User: The target is the bacterial UPF0251 protein IPK13_03785, or possibly one domain of it: MPRPFCRRRIQGFPAAPVFKPAGVPLRDLEEVVLALDEYEAIRLADLNGLYQEQASEEMGVSRTTFSRIVDAAHRKIADAIVHGKAIRIEGGPVIEEGPVTGTDRRPRCCERHAKQKG

The starting minibinder is: SDDLRFAARVYDIFMRVFRENRGRSAAEIRRAQRRRGRAFARRQGRSEAVFQRVFELSSQLVAKLAANS

Where do they meet?

Reply: The binder's first helix lies against target Asp46, Leu47, Ile77, Ala78, Ile81 and Val82. Its third helix also reaches Ile81 and extends across target Pro21, Phe19, Ile87, Ile42 and Tyr39 to the loop at Pro14 and Ala15. All structures and changes in binding here are computed, not measured.

User: Binder Arg19 hydrogen-bonds to the backbone of target Asp46 and rests against Leu47. Is R19V predicted to strengthen or weaken binding?

Reply: To weaken it greatly. No reliable pose emerges. Valine cannot make that side-chain hydrogen bond, which may be the cause. The start remains the incumbent, the best design so far.

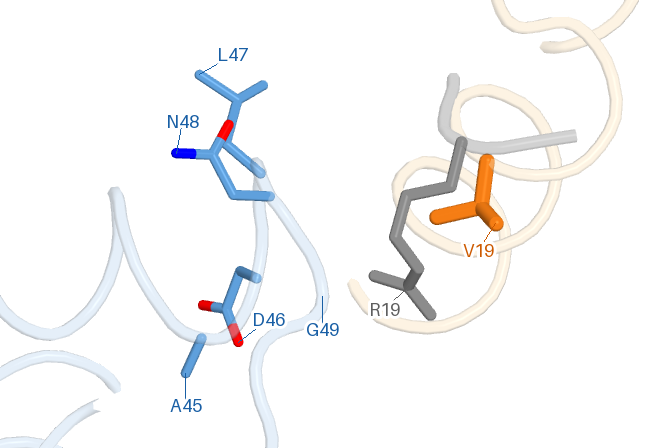
R19V overlaid on the earlier pose near target Asp46 and Leu47, with the old side chain gray, the new one orange and target residues blue. Here and below, any dashes link polar atoms that lie close in one sampled model; the text goes by what most predictions agree on, which may be fewer bonds.

User: Binder Asn68 touches target Pro14 and hydrogen-bonds to Tyr39 and the Ala15 backbone. What's the predicted effect of N68I?

Reply: Negative. Isoleucine contacts target Gly12, Phe13, Tyr39 and Arg43, and binder Glu56 gains a hydrogen bond to the target's Ala22 backbone. These apparently fail to replace the bonds made by asparagine.

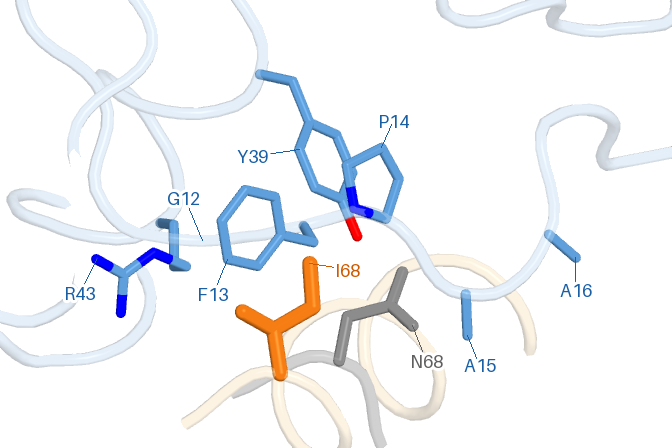
N68I among target Phe13, Pro14, Ala15, Tyr39 and Arg43.

User: R19K puts lysine where the binder's arginine bonds to the target's Asp46 backbone. How is it expected to fare against the incumbent?

Reply: Far worse, with no dependable placement. Lysine keeps the positive charge, so arginine's reach and its branched hydrogen-bonding tip probably matter.

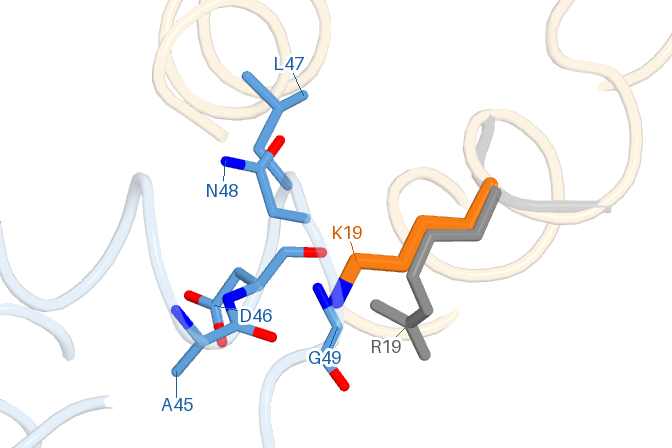
R19K overlaid on the earlier pose beside target Asp46 and Leu47.

User: Binder Met15 lies against target Asp46 and Leu47. True or false: M15K is predicted to bind less tightly than the incumbent.

Reply: True, much less tightly, and its pose is uncertain. Despite the nearby aspartate, this spot seems to prefer methionine's long nonpolar chain to a charge.

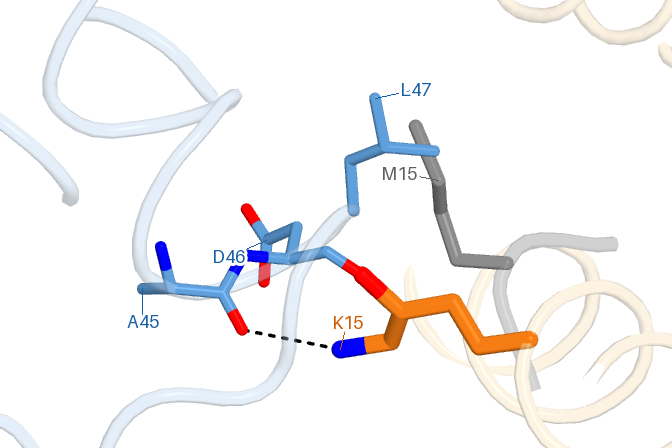
M15K with target Ala45, Asp46 and Leu47.

User: Binder Gln60 only grazes target Lys20 and Ala22. Is Q60H predicted to be better, worse or the same?

Reply: Much worse. The variant finds no convincing position on the target, a penalty that such light contacts don't explain.

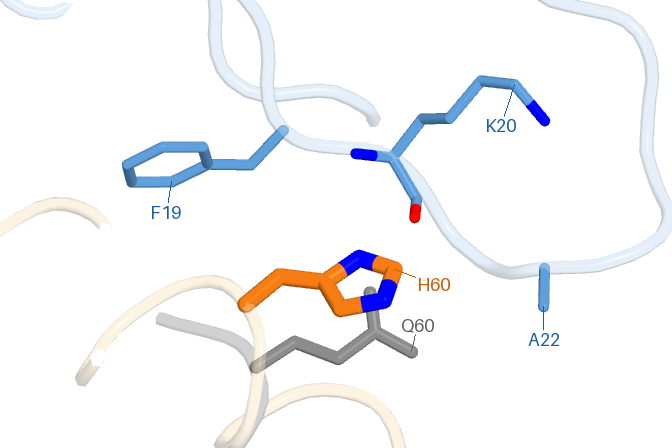
Q60H overlaid on the earlier pose near target Phe19, Lys20 and Ala22.

User: Binder Leu57 sits on target Pro21 and Ile81. Does L57Y bind more tightly in the predictions?

Reply: Yes, its predicted binding is far tighter, and it becomes the incumbent. Tyrosine keeps both contacts, adds target Phe19, Ala80 and Gly84, and hydrogen-bonds to the Lys85 backbone. Binder Gln60 also settles against target Phe19. The ring plausibly covers more surface while its hydroxyl finds a polar partner, though contact area alone need not explain the gain.

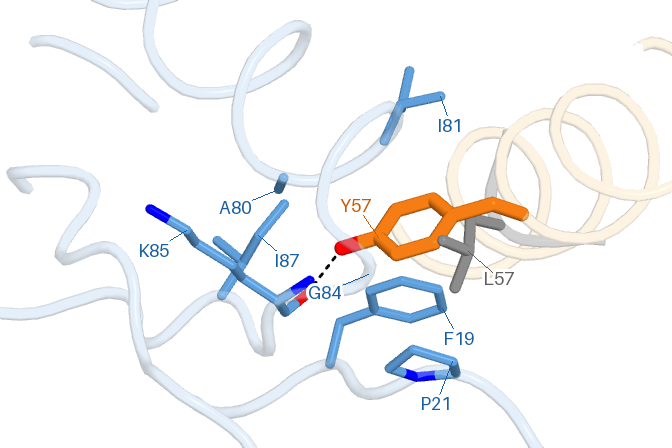
L57Y among target Phe19, Pro21, Ala80, Ile81, Gly84 and Lys85.

User: With Tyr57 carried forward, M15V replaces the binder methionine touching target Asp46 and Leu47. Is it predicted to strengthen or weaken binding?

Reply: To weaken it sharply. Valine reaches Asp46 but loses Leu47. Being nonpolar is apparently not enough without length, and valine also suits helices less well.

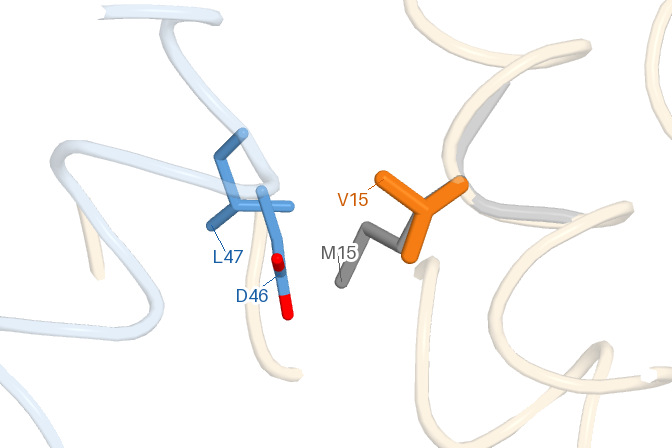
M15V beside target Asp46 and Leu47.

User: Binder Tyr11 hydrogen-bonds to target Asp46 and presses against it and Ile77. What's the computed effect of Y11H?

Reply: Negative, strongly so. There is no trustworthy pose. Histidine is shorter and more polar, so it may neither reach the aspartate nor cover the isoleucine well.

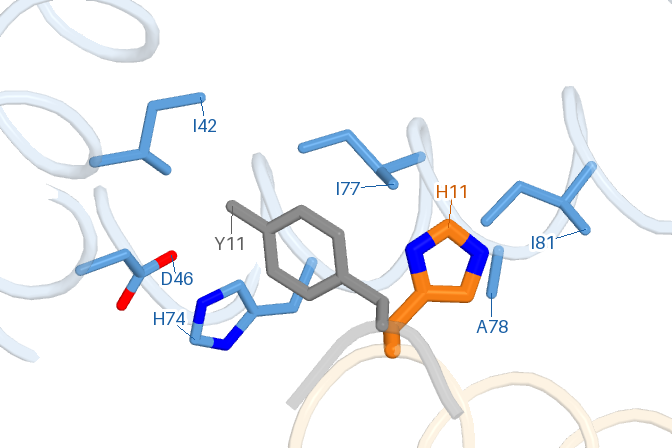
Y11H overlaid on the earlier pose near target Asp46 and Ile77.

User: Binder Tyr57 spans target Phe19, Pro21, Ala80, Ile81 and Gly84 and bonds to the Lys85 backbone. How is Y57V expected to fare?

Reply: About equally, so the incumbent keeps tyrosine. Valine touches only target Ile81. Binder Leu61 gains contact with that residue too, while binder Leu65 and Asn68 meet target Phe19 and binder Gln60 leaves it. These shifts may compensate, but the contacts don't explain why valine matches tyrosine when leucine falls well short.

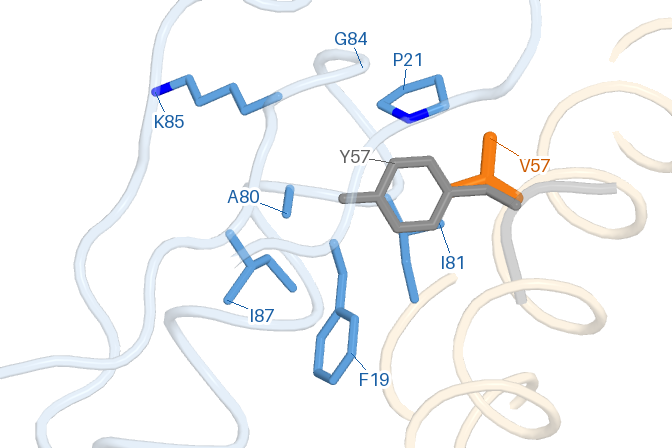
Y57V with target Phe19, Pro21, Ile81 and Lys85.

User: Y11K replaces the binder tyrosine bridging target Asp46 and Ile77. True or false: predicted binding is weaker than the incumbent's.

Reply: True, by a wide margin, and the complex has no settled arrangement. Lysine could in principle pair with the aspartate, but like histidine it lacks tyrosine's combination of a nonpolar ring and a hydroxyl, which seems important here.

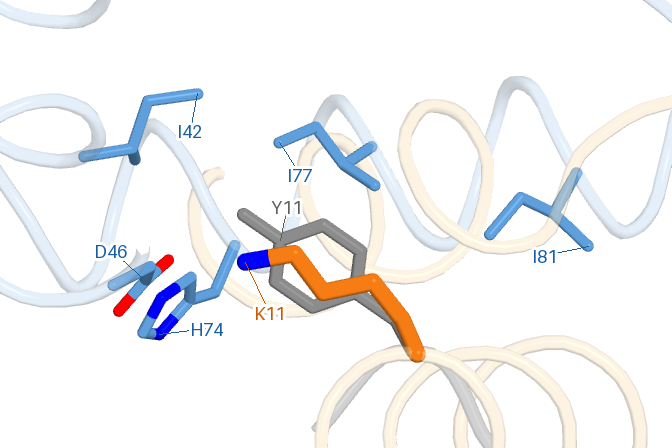
Y11K overlaid on the earlier pose near target Ile42, Asp46 and Ile77.

User: R19Y swaps out the binder arginine that meets target Leu47 and the Asp46 backbone. Is predicted binding better, worse or the same?

Reply: Far worse, without a reliable pose. Tyrosine can donate a hydrogen bond, but its rigid, uncharged side chain probably cannot reproduce arginine's geometry.

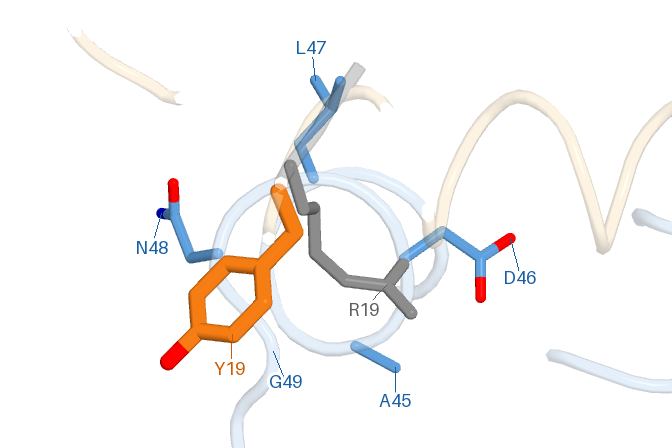
R19Y beside target Asp46, Leu47 and Asn48.

User: Binder Ala7 nestles against target Ala78 and Ile81. What's the modelled effect of A7I, briefly?

Reply: Heavily negative. The binder cannot be placed with any certainty. Alanine likely allows a close approach between the helices that bulky, branched isoleucine obstructs.

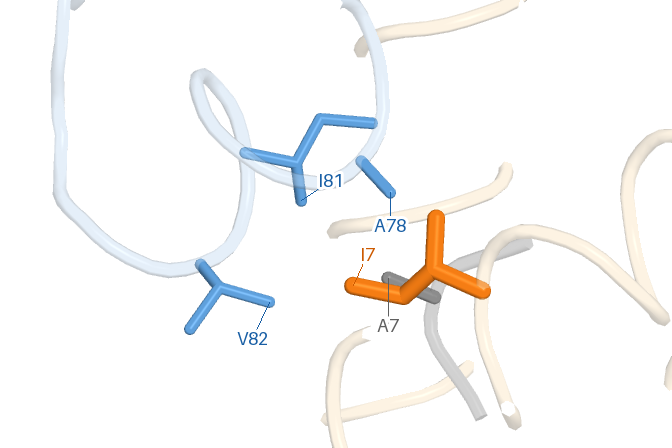
A7I facing target Ala78, Ile81 and Val82.

User: Binder Ser58 just brushes target Ile81. How does S58F fare in the predictions?

Reply: Much worse, with no clear binding arrangement. Light contact need not mean spare room: the ring may crowd the target or the binder's own helices.

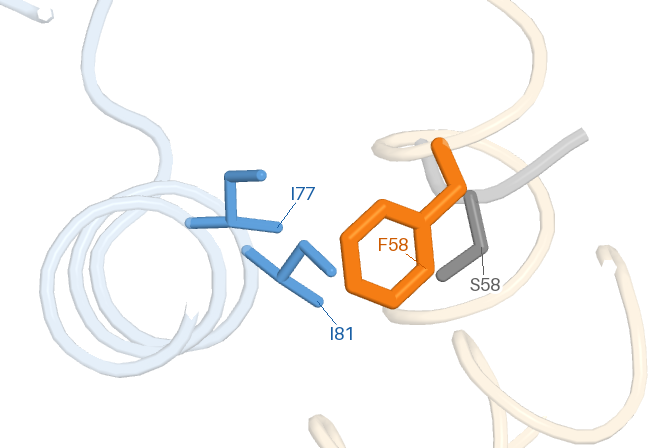
S58F overlaid on the earlier pose near target Ile77 and Ile81.

User: Binder Leu65 leans on target Tyr39 and Ile42. For L65W, should I expect stronger or weaker binding?

Reply: Far weaker binding is predicted, and no credible pose appears. Tryptophan's double ring is probably too large for the space leucine occupies.

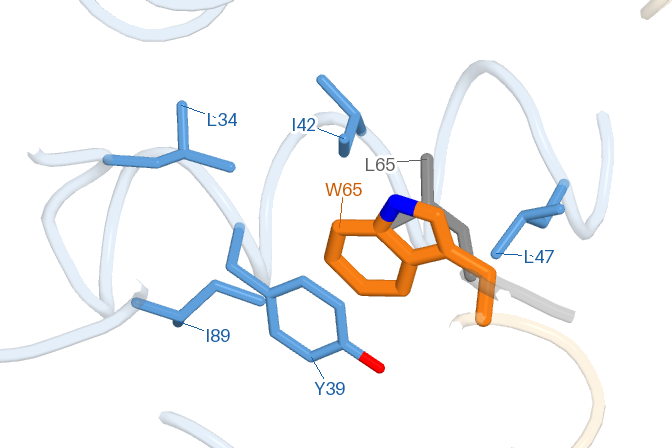
L65W overlaid on the earlier pose among target Tyr39, Ile42 and Leu47.

User: Y57E replaces the binder tyrosine covering the patch around target Pro21 and Ile81. Is it predicted to bind more tightly than the incumbent?

Reply: No, predicted binding is much weaker, and the placement is unresolved. Since valine is tolerated, the likely trouble is burying a negative charge among nonpolar groups and backbone carbonyls, more than losing the ring.

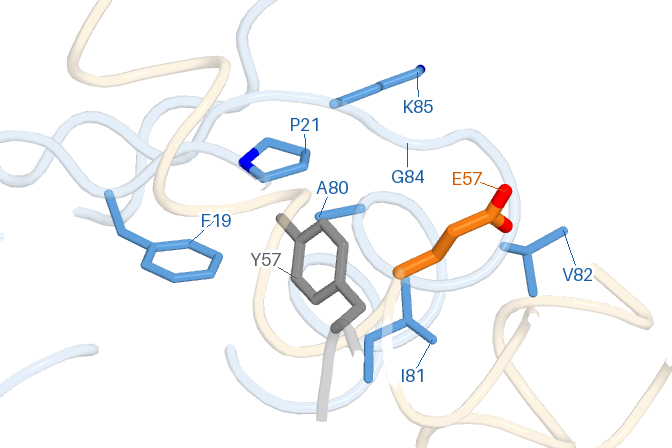
Y57E overlaid on the earlier pose near target Pro21, Ile81 and Lys85.

User: L65F also replaces the binder leucine on target Tyr39 and Ile42. True or false: it is computed to bind less tightly.

Reply: True, and the drop is large. Phenylalanine keeps both contacts, adds target Phe19, Leu47 and Ile77, and hydrogen-bonds through its own backbone to Tyr39. However, binder Tyr57 loses target Phe19 and Gly84, and binder Gln60 also loses Phe19. Extra bulk here may unseat the rest of the helix.

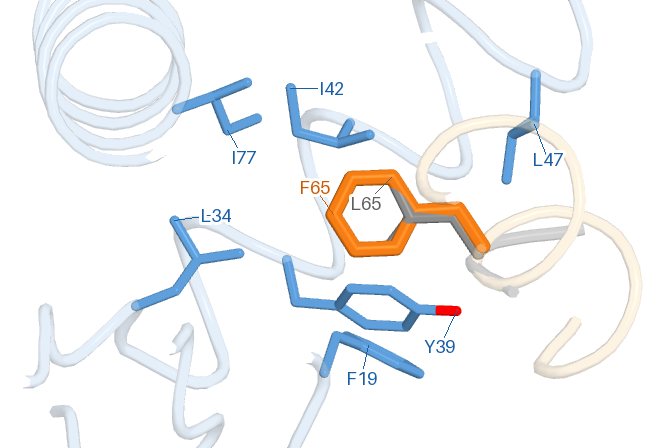
L65F among target Phe19, Tyr39, Ile42, Leu47 and Ile77.

User: Binder Lys64 touches target Phe19. Is K64F predicted to be better, worse or the same?

Reply: Better, and it joins Tyr57 in the new incumbent. Phenylalanine contacts target Ala16, Val18, Phe19 and Ile89, while binder Gln60 gains a hydrogen bond to the target's Ala22 backbone. This nonpolar patch, mostly on strands, probably suits an aromatic ring better than a charged amine.

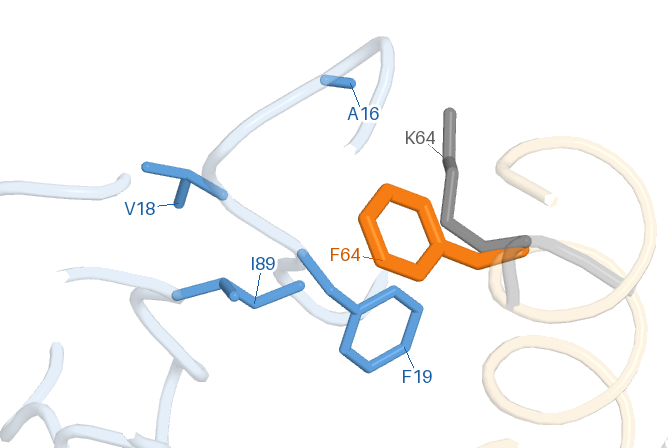
K64F with target Ala16, Val18, Phe19 and Ile89.

User: Binder Tyr57 still covers the target's Pro21 and Ile81 patch and bonds to the Lys85 backbone. Is Y57W expected to bind more tightly?

Reply: No, predicted binding is weaker. Tryptophan touches target Phe19, Pro21, Ile81, Gly84 and Lys85 but loses Ala80 and the hydrogen bond. Binder Leu61 picks up target Ile81, and binder Asn68 target Tyr39. Valine manages without that bond, so an awkward fit of the larger ring is the likelier cause.

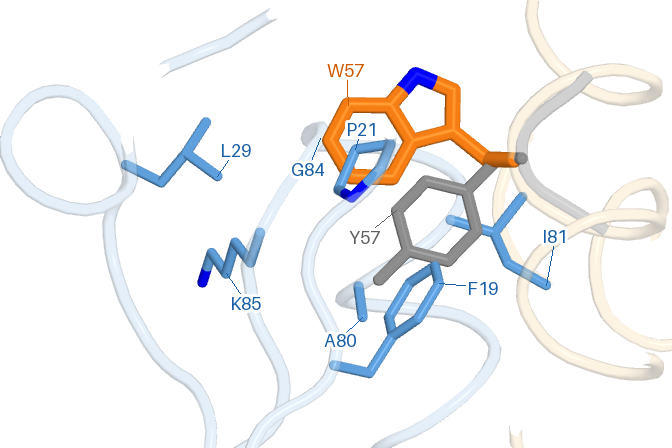
Y57W among target Phe19, Pro21, Ile81, Gly84 and Lys85.

User: Binder Ala8 scarcely reaches target Ala78. Is A8L predicted to strengthen or weaken binding?

Reply: Neither; predicted binding stays about the same, and the swap is not kept. Leucine meets target His74, but binder Leu4 loses target Asp79 and binder Ala7 loses target Ala78. The gain and losses may cancel.

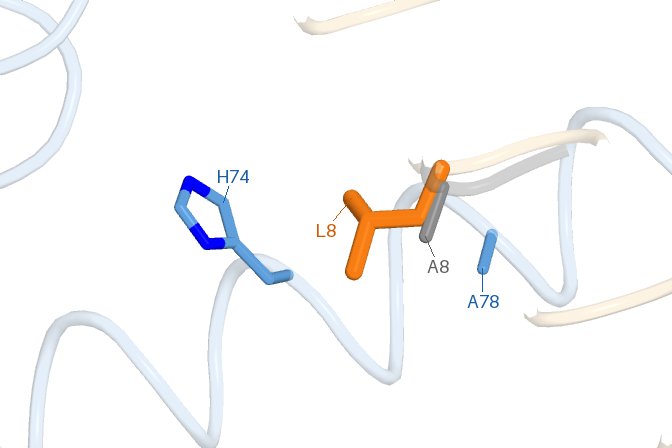
A8L beside target His74 and Ala78.

User: Which design ranks best overall?

Reply: The L57Y/K64F variant, predicted to bind far better than the start: SDDLRFAARVYDIFMRVFRENRGRSAAEIRRAQRRRGRAFARRQGRSEAVFQRVFEYSSQLVAFLAANS

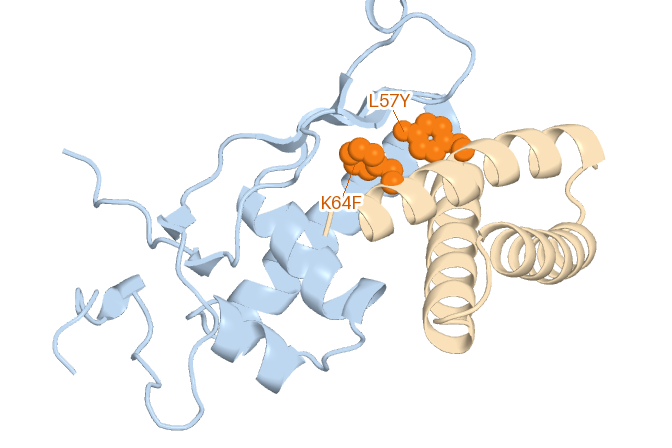
The whole final complex, with the target pale blue, the binder pale orange and the L57Y/K64F side chains as orange spheres.

User: What does this target want from a binder?

Reply: On the binder's first helix, the predictions favor Tyr11 and Arg19 hydrogen-bonding to the side chain and backbone of target Asp46, respectively. They also favor a long, nonpolar Met15 reaching target Leu47 and a small Ala7 against target Ala78 and Ile81.

On the third helix, they favor Tyr57 by target Pro21 and Ile81, with valine about as good, and aromatic Phe64 by target Val18, Phe19 and Ile89. Medium-sized Leu65 suits target Tyr39 and Ile42, while polar Asn68 bonds to the target's backbone around Ala15.

They argue against charge at binder positions 11, 15 and 57, extra bulk at 7, 58 and 65, tryptophan at 57, histidine at 11 or 60, and even lysine in place of Arg19.